# Reading a minibinder's interface with a Caulobacter response regulatory domain

Target, a response regulatory domain-containing protein from Caulobacter: MPERTSPETPDLSGRRVLVVEDDFYLAGDTSRALREAGAEVVGPVPRPGPALEVLAREDLDAAVVDINLGEGPSFALADALKRAGVPFLFVTGYDEALIPQRLSNVAMILKPADKAAILEGVADLWRVPAIK

Starting minibinder, 80 residues: MSEEEIERILEEFKKYAEENGIEISEEELERIAELLIRVAEKLGSFRMAFIYGYSVLYYLKRNDEKNLERYLDFLRREAQ

The two are predicted to dock like this:
């Protein structure tokens, strides 16, 4: 039996994380995973419109955003998050959404995303290599 | 949770509904606000009631009864 040294679950305490996802089973699983790691989950909200209202009114440390929110790809929310300086990642059930070049550096997690992938991806958002 | 907190949330929802042309009875809005407050309390923050409210009002604005009910069912499960 290979003994694998498990990395510790990232500690997200003190972080406020927006979840935008219209698959309510996944939204619940994602939110629960984030809360168990110590984060305050903002949401989940199922659509870009409500997410934009949240972004305008809440301080957010990160966002987990489903690319496909029921009407095909929409990147208005991603653009708004970028303008607000809120780091985010995409979760998608589709391998390659046609990501605009302006968003090509955004981390992406393919569904089905397990708890470890979500937590590691979110924690990585705050590891900014160019900032001292 | 106090009646003042419920009234404050209800007043904000009424204002939002009016500003966005959402047709809804006061009784239905009260029922929704009570659900949202229960979920918000379970999840640790009164402010979550407003956050859930944006989604509910969004679906109401679009007359999207199917997704509204799916979202409310999700919230009821979270409140248990």
């Amino acid at each position: 039996m290979p003994e694998r040294t498990s990395p510790e679950t990232p500690d997200l305490s003190g972080r406020r994380v927006l979840v935008v996802e219209d698959d309510f089973y996944l939204a619940g699983d994602t939110s629960r995973a984030l809360r168990e790691a110590g984060a305050e989950v903002v949401g989940p909200v199922p659509r870009p419109g409500p997410a934009l209202e949240v972004l305008a009114r809440e301080d957010l440390d990160a966002a987990v955003v489903d690319i496909n929110l029921g009407e095909g790809p929409s990147f208005a929310l991603a653009d708004a998050l970028k303008r607000a300086g809120v780091p985010f990642l995409f979760v998608t059930g589709y391998d390659e959404a046609l990501i605009p070049q302006r968003l090509s550096n955004v981390a992406m997690i393919l569904k089905p995303a397990d708890k470890a992938a979500i937590l590691e991806g979110v924690a990585d958002l705050w590891r900014v290599p160019a900032i001292k | 949770m106090s009646e003042e907190e419920i009234e404050r949330i209800l007043e904000e929802f009424k204002k939002y509904a009016e500003e966005n042309g959402i047709e809804i009875s006061e009784e239905e809005l009260e029922r929704i606000a009570e659900l949202l407050i229960r979920v918000a309390e379970k999840l640790g923050s009164f402010r979550m009631a407003f956050i859930y409210g944006y989604s509910v009002l969004y679906y109401l604005k679009r007359n999207d009864e199917k997704n509204l009910e799916r979202y409310l069912d999700f919230l009821r499960r979270e409140a248990q």

The site centres on the target's G43–P46 loop, flanked by hydrophobic F24, V42, P50 and V54 and rimmed with charged residues. The binder covers it mainly with helices 3 and 4. Both chains have an R47, so watch which is meant.

All structures and effects here come from computation, not experiment. Each round makes swaps in the parent sequence, the best binder so far.

## Along the target's prolines

What is the verdict on Y16A/Y58F/E78R? Binder Y58 rests on target R47 and P50, while Y16 and E78 graze target E53 and R35, respectively.

Strongly detrimental to predicted binding. The variant has no reliable placement on the target, so its contacts cannot explain the loss.

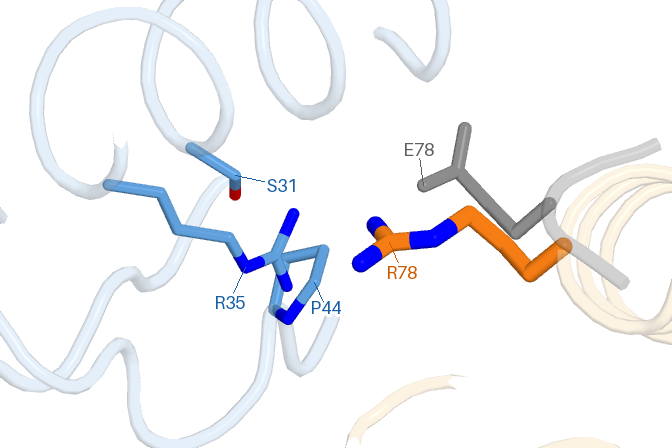
E78R overlaid on the parent's pose near target S31, R35 and P44, with the old side chain gray, the new one orange and target residues blue. Only one of the repeated predictions is pictured each time, with dashes for its possible hydrogen bonds; the description keeps to bonds found in a majority of the models.

Should we expect Y16N/S55F/R70I to leave binding intact, or change it? Binder Y16 skims target E53, S55 sits against target P46 and P50, and R70 leans on target F24.

Expect a change, much for the worse. No convincing complex emerges. Phenylalanine may be too bulky for the serine's place beside the prolines, though that swap is not tested alone.

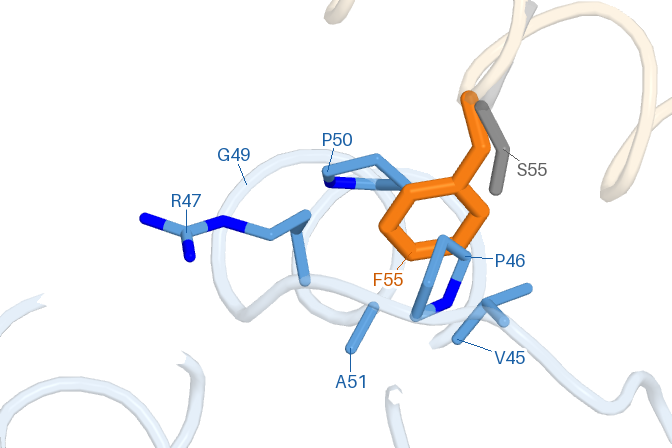
S55F overlaid on the parent's pose near target P46, R47 and P50.

Which word describes the effect of S55Q/R70Q? Again, binder S55 lies against target P46 and P50, and binder R70 against target F24.

Decline, and a steep one, is the prediction. The binding geometry is uncertain. Glutamine is polar like serine but longer, so crowding remains plausible, as does a cost from losing the arginine.

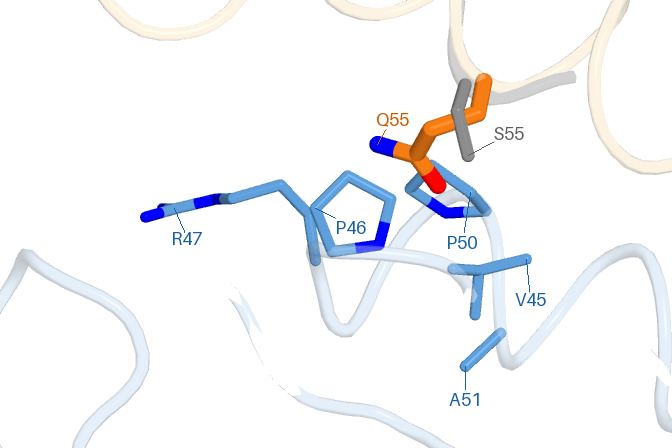
S55Q overlaid on the parent's pose near target V45, P46 and P50.

Is S45T/I51V/R70E a gain, a loss or a wash? Binder S45, in a loop, brushes target E40; I51 nestles against target V42, V54 and E58; and R70 meets target F24.

A large predicted loss, with no dependable structure to inspect. The charge reversal at binder position 70 is the most drastic chemical change, making it a suspect.

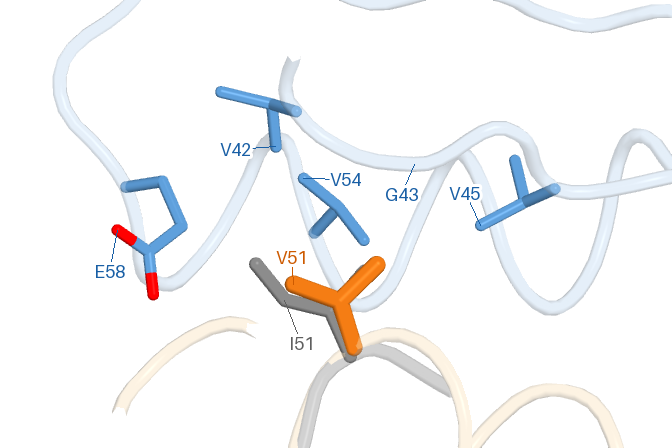
I51V overlaid on the parent's pose near target V42, V54 and E58.

How does Y58F/Y71E/E78K bind compared with the parent sequence? Binder Y71 covers target F24 and P46 and hydrogen-bonds to the target's P44 backbone. Binder Y58 meets target R47 and P50, and E78 just reaches target R35.

It is predicted to bind far more weakly, and finds no clear position. Replacing an aromatic ring with a carboxylate against a hydrophobic surface is probably costly.

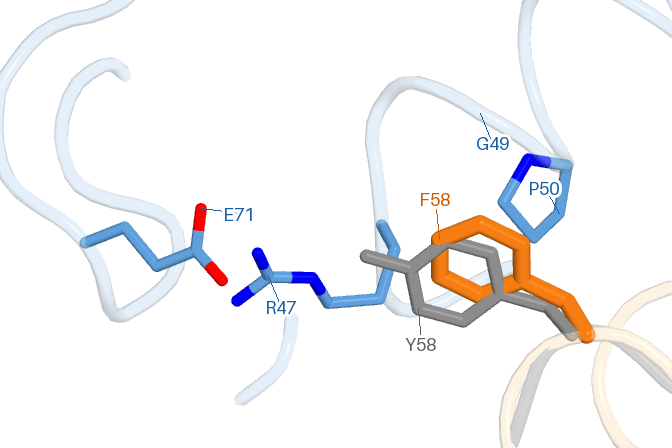
Y58F overlaid on the parent's pose near target R47, P50 and E71.

What does Y58I/Y59F do to binding? These tyrosines are neighbours on binder helix 3, the first against target R47 and P50, the second against target P46.

Predicted binding becomes much weaker, so the starting design remains the parent sequence. No trustworthy contacts are available, but branched isoleucine may substitute poorly for a flat ring lying on proline.

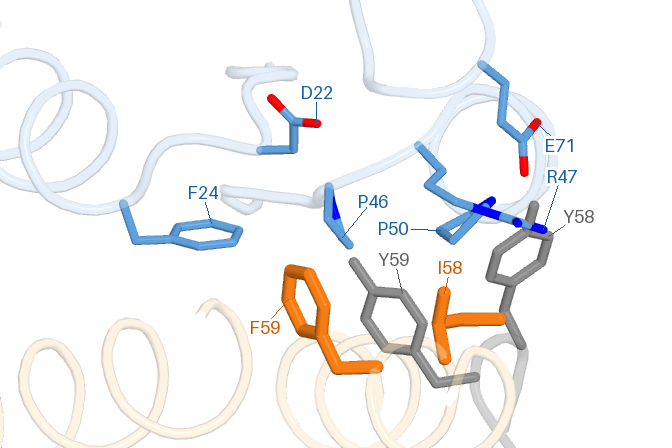
Y58I/Y59F with target F24, P46, R47 and P50.

What is the verdict on Y16L/Y59F? Binder Y16, on helix 1, hardly meets target E53, while Y59 lies on target P46.

Beneficial in the prediction, and this becomes the parent sequence. Binder F59 contacts target P46 and R47, while L16 has no lasting target contact. The less polar ring may fit better, or leucine may help the binder's own packing. Since Y59F is acceptable here, Y58I looks the likelier problem in the previous round.

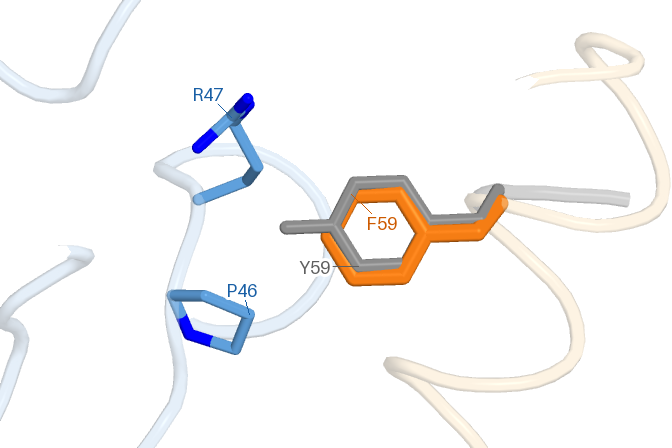
Y59F with target P46 and R47.

Should V56A/Y71F leave binding intact, or change it? Binder V56 makes no persistent target contact. Y71 lies on target F24 and P46 and hydrogen-bonds to the target's P44 backbone.

Predicted binding stays about the same, and neither swap is kept. Binder F71 retains the packing without the hydrogen bond, suggesting that the ring matters more than the hydroxyl. Elsewhere, binder Y52 gains target P44 and R77 gains target Y25, while M48 leaves target V42 and F74 leaves target G28.

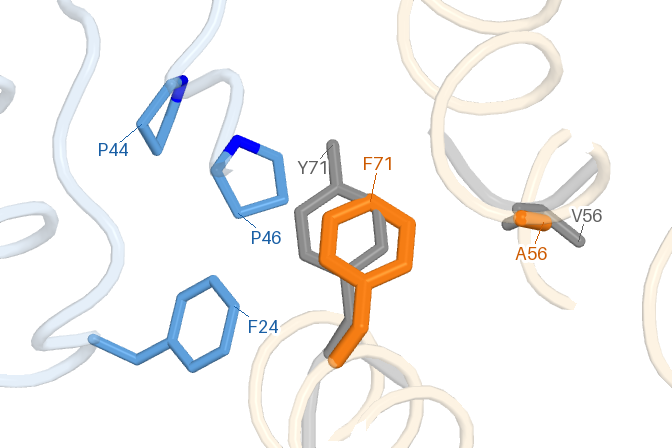
V56A/Y71F with target F24, P44 and P46.

## The charged rim and the valine patch

Which word sums up L43V/E78Q? Binder L43, on helix 2, rests on target R35, and in this parent sequence E78 forms salt bridges with target R32 and R35.

Decline, computed to be large. Binder V43 still meets target R35, but Q78 only grazes it. The lost salt bridges are the likely cause, since a neutral amide cannot balance the arginines' charge.

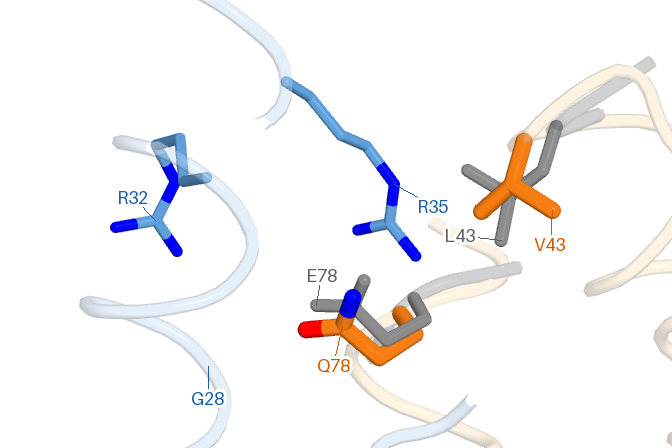
L43V/E78Q with target G28, R32 and R35.

Is I51G/Y54M/F74L a gain, a loss or a wash? Binder I51 touches target V42, V54 and E58. Y54 spans target P50, E53, V54 and R57, hydrogen-bonding to that arginine, and F74 covers target F24, G28 and P44.

A heavy predicted loss, with no well-defined complex. Removing the rings and the isoleucine side chain probably strips away packing, and glycine may also loosen helix 3.

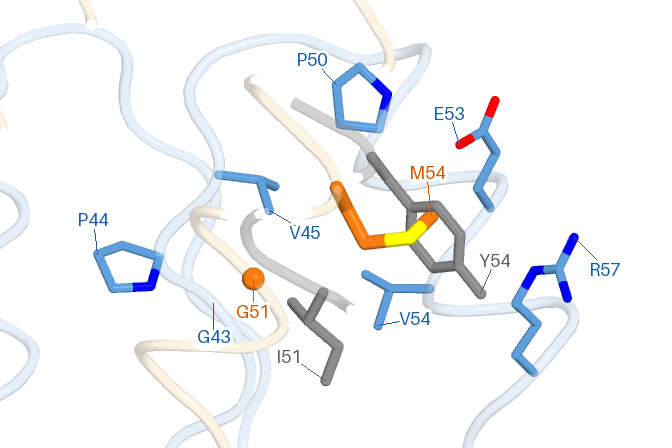
I51G/Y54M with target G43, P50, E53, V54 and R57.

How does R47N/F59L/D64N compare with the parent sequence? Binder R47 forms a salt bridge with target E58, close to the like charge of target R16. Binder F59 meets target P46 and R47, and loop residue D64 brushes target R47.

Its modelled binding is far weaker, and its placement is unresolved. Losing the salt bridge, the aromatic ring or both could be responsible.

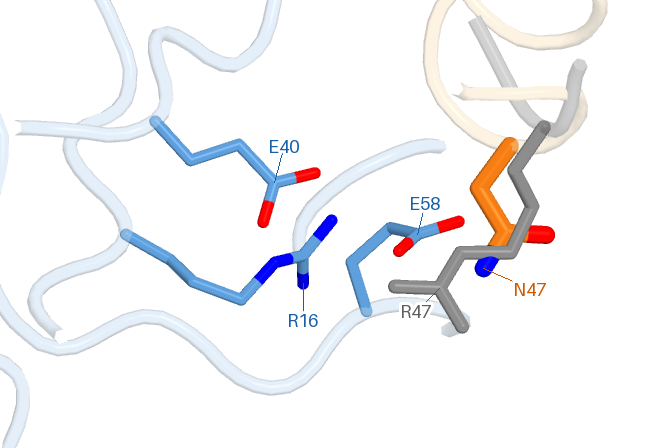
Binder R47N overlaid on the parent's pose near target R16, E40 and E58.

What consequence does Y54H/F59Y/D64E have? Binder Y54 lies across target P50, E53, V54 and R57; F59 touches target P46 and R47; and D64 scarcely reaches target R47.

Computed binding weakens sharply. Binder H54 hydrogen-bonds to target E53, Y59 meets target F24 and P46, and E64 forms a salt bridge with target R47. However, the broad packing of Y54 disappears, and binder I51, S55 and F74 lose target V42, P50 and G28, respectively. The new polar contacts apparently cannot repay that loss.

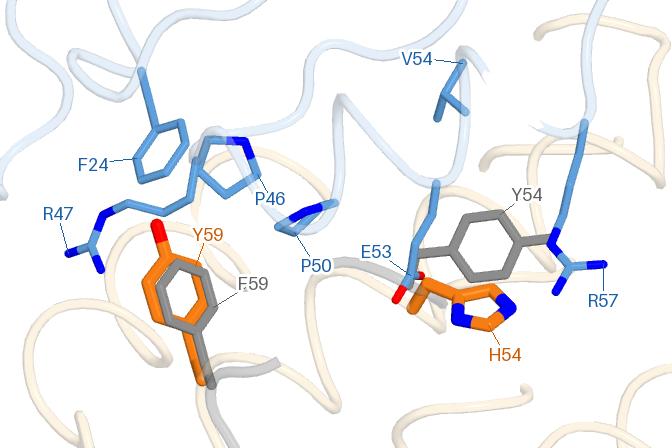
Y54H/F59Y with target F24, P46, P50, E53 and R57.

What is the verdict on R47K/Y54W/F74L? Binder R47 pairs with target E58, Y54 lines the target helix from P50 to R57, and F74 sits on target F24, G28 and P44.

Highly detrimental, by prediction, with no credible bound arrangement. Keeping each residue's broad character is apparently insufficient: tryptophan may be too large, or lysine and leucine may lack the needed shape.

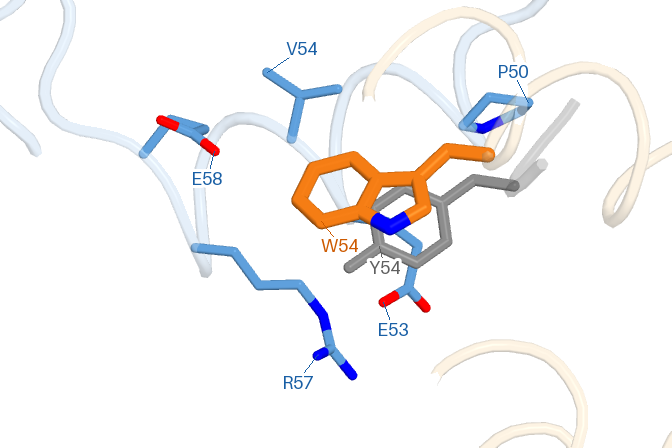
Y54W with target P50, E53, V54 and R57.

Should we expect K15R/M48N/I51V to leave binding intact, or change it? Binder K15 has no regular target contact, M48 lies on target V42 and G43, and I51 meets target V42, V54 and E58.

Expect a change for the better; all three swaps enter the parent sequence. Binder N48 hydrogen-bonds to the backbone of target V41 and G43, V51 keeps target V42 and V54, and S45 settles against target E40. Binder R15 remains unengaged. A short amide plausibly suits this exposed backbone, though its contribution is not isolated.

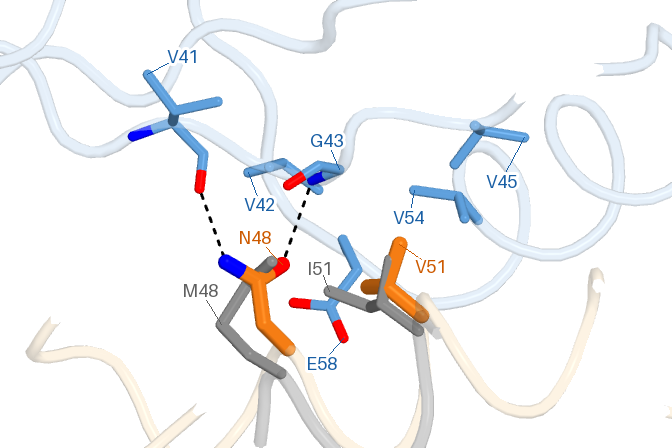
M48N/I51V with target V41, V42, G43 and V54.

## Around target F24 and the exposed backbone

Which word describes the effect of Y71W/F74Y? Both binder rings touch target F24. Y71 also meets target P46 and hydrogen-bonds to the target's P44 backbone, while F74 reaches target G28 and P44.

Decline, predicted to be severe. Binder W71 contacts target F24, P44 and P46 without the hydrogen bond, and Y74 keeps the same partners. This explains little, since that bond seems dispensable in V56A/Y71F. Extra bulk or a buried hydroxyl might be at fault.

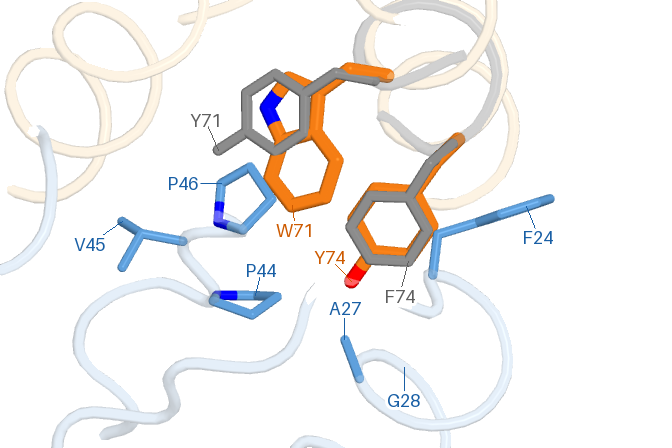
Y71W/F74Y with target F24, G28, P44 and P46.

Is S55T/N67D/F74V a gain, a loss or a wash? Binder S55 abuts target P46 and P50, N67 skims target R47, and F74 covers target F24, G28 and P44.

A large computed loss, although binder D67 gains a salt bridge with target R47 and touches target F24. Binder T55 keeps only target P46, and V74 meets target F24 and Y25. Among other shifts, binder N48 loses its bond to target G43. The branched side chains may unseat the binder from the central loop.

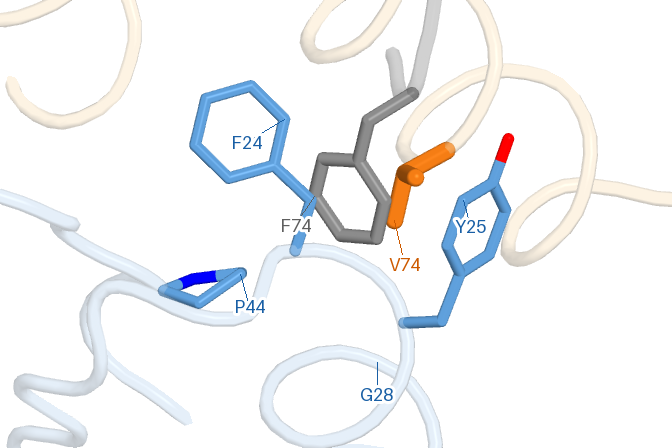
F74V with target F24, Y25, G28 and P44.

How does S45K/R47Y/R70L bind compared with the parent sequence? Binder S45 hydrogen-bonds to target E40, and binder R47 pairs with target E58. R70 leans on target F24 and hydrogen-bonds to the target's D22 backbone.

Far more weakly, in the model. Binder K45 and L70 keep their packing but lose the hydrogen bonds. Binder Y47 touches and hydrogen-bonds to target R16 and E40, while N48 loses its bond to target G43. The forfeited salt bridge and backbone bonds may outweigh the additions.

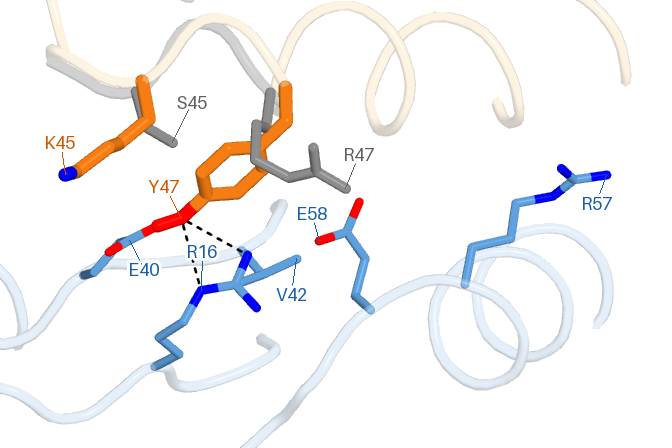
Binder S45K/R47Y with target R16, E40 and E58.

What does N20K/Y52W/Y71F do to binding? Binder N20, on helix 1, has no stable target partner, and Y52 rests on target G43. Y71 covers target F24 and P46 and bonds to the target's P44 backbone.

Predicted binding becomes stronger, and the swaps are kept. Binder K20 forms a salt bridge with target E53, W52 both covers target G43 and hydrogen-bonds to its backbone, and F71 preserves the ring contacts. Binder V51 gains target E58, while S45 releases target E40. Because Y71F is roughly neutral alongside V56A, the lysine and tryptophan are the likelier contributors.

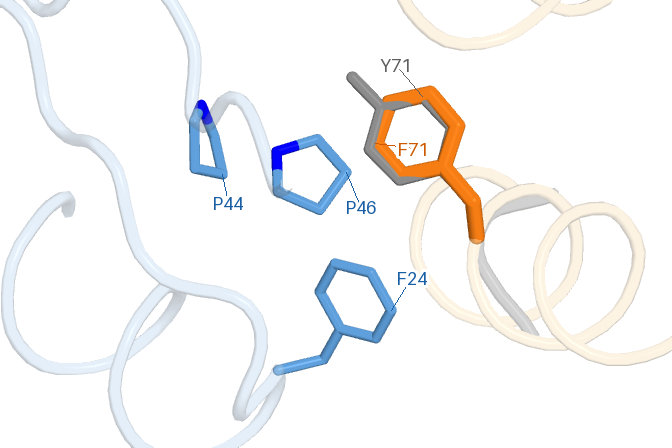
Y71F with target F24, P44 and P46.

## The whole interface

The best design carries K15R/Y16L/N20K/M48N/I51V/Y52W/Y59F/Y71F. Its predicted binding is far better than the starting design's, and its interface is modelled with confidence.

Its sequence: MSEEEIERILEEFKRLAEEKGIEISEEELERIAELLIRVAEKLGSFRNAFVWGYSVLYFLKRNDEKNLERFLDFLRREAQ

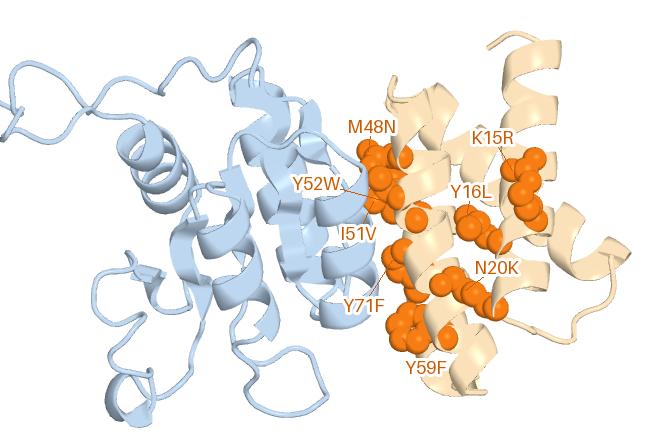
The final complex, with the target pale blue, the binder pale orange and side chains that differ from the start as orange spheres.

The predictions favor aromatic rings over the target's prolines and F24, supplied by binder Y54, Y58, F59, F71 and F74. Beside them belong compact side chains: binder S55 against the prolines and V51 against the valines. Along the backbone of target V41 and G43, they favor hydrogen-bonding groups, such as the amide of binder N48 and the indole of W52.

At the rim, they favor complementary charges: binder K20 with target E53, binder R47 with target E58, and binder E78 with target R32. Binder R70 also looks worth keeping for its reach to target F24 and the D22 backbone.

Because the swaps come in groups, the cautions are inferences. The predictions disfavor replacing the binder's interface rings with nonaromatic side chains, enlarging positions 55, 71 or 74, and removing or reversing the charges at 47, 70 and 78. An added salt bridge does not appear to compensate for disturbed packing at the centre of the site.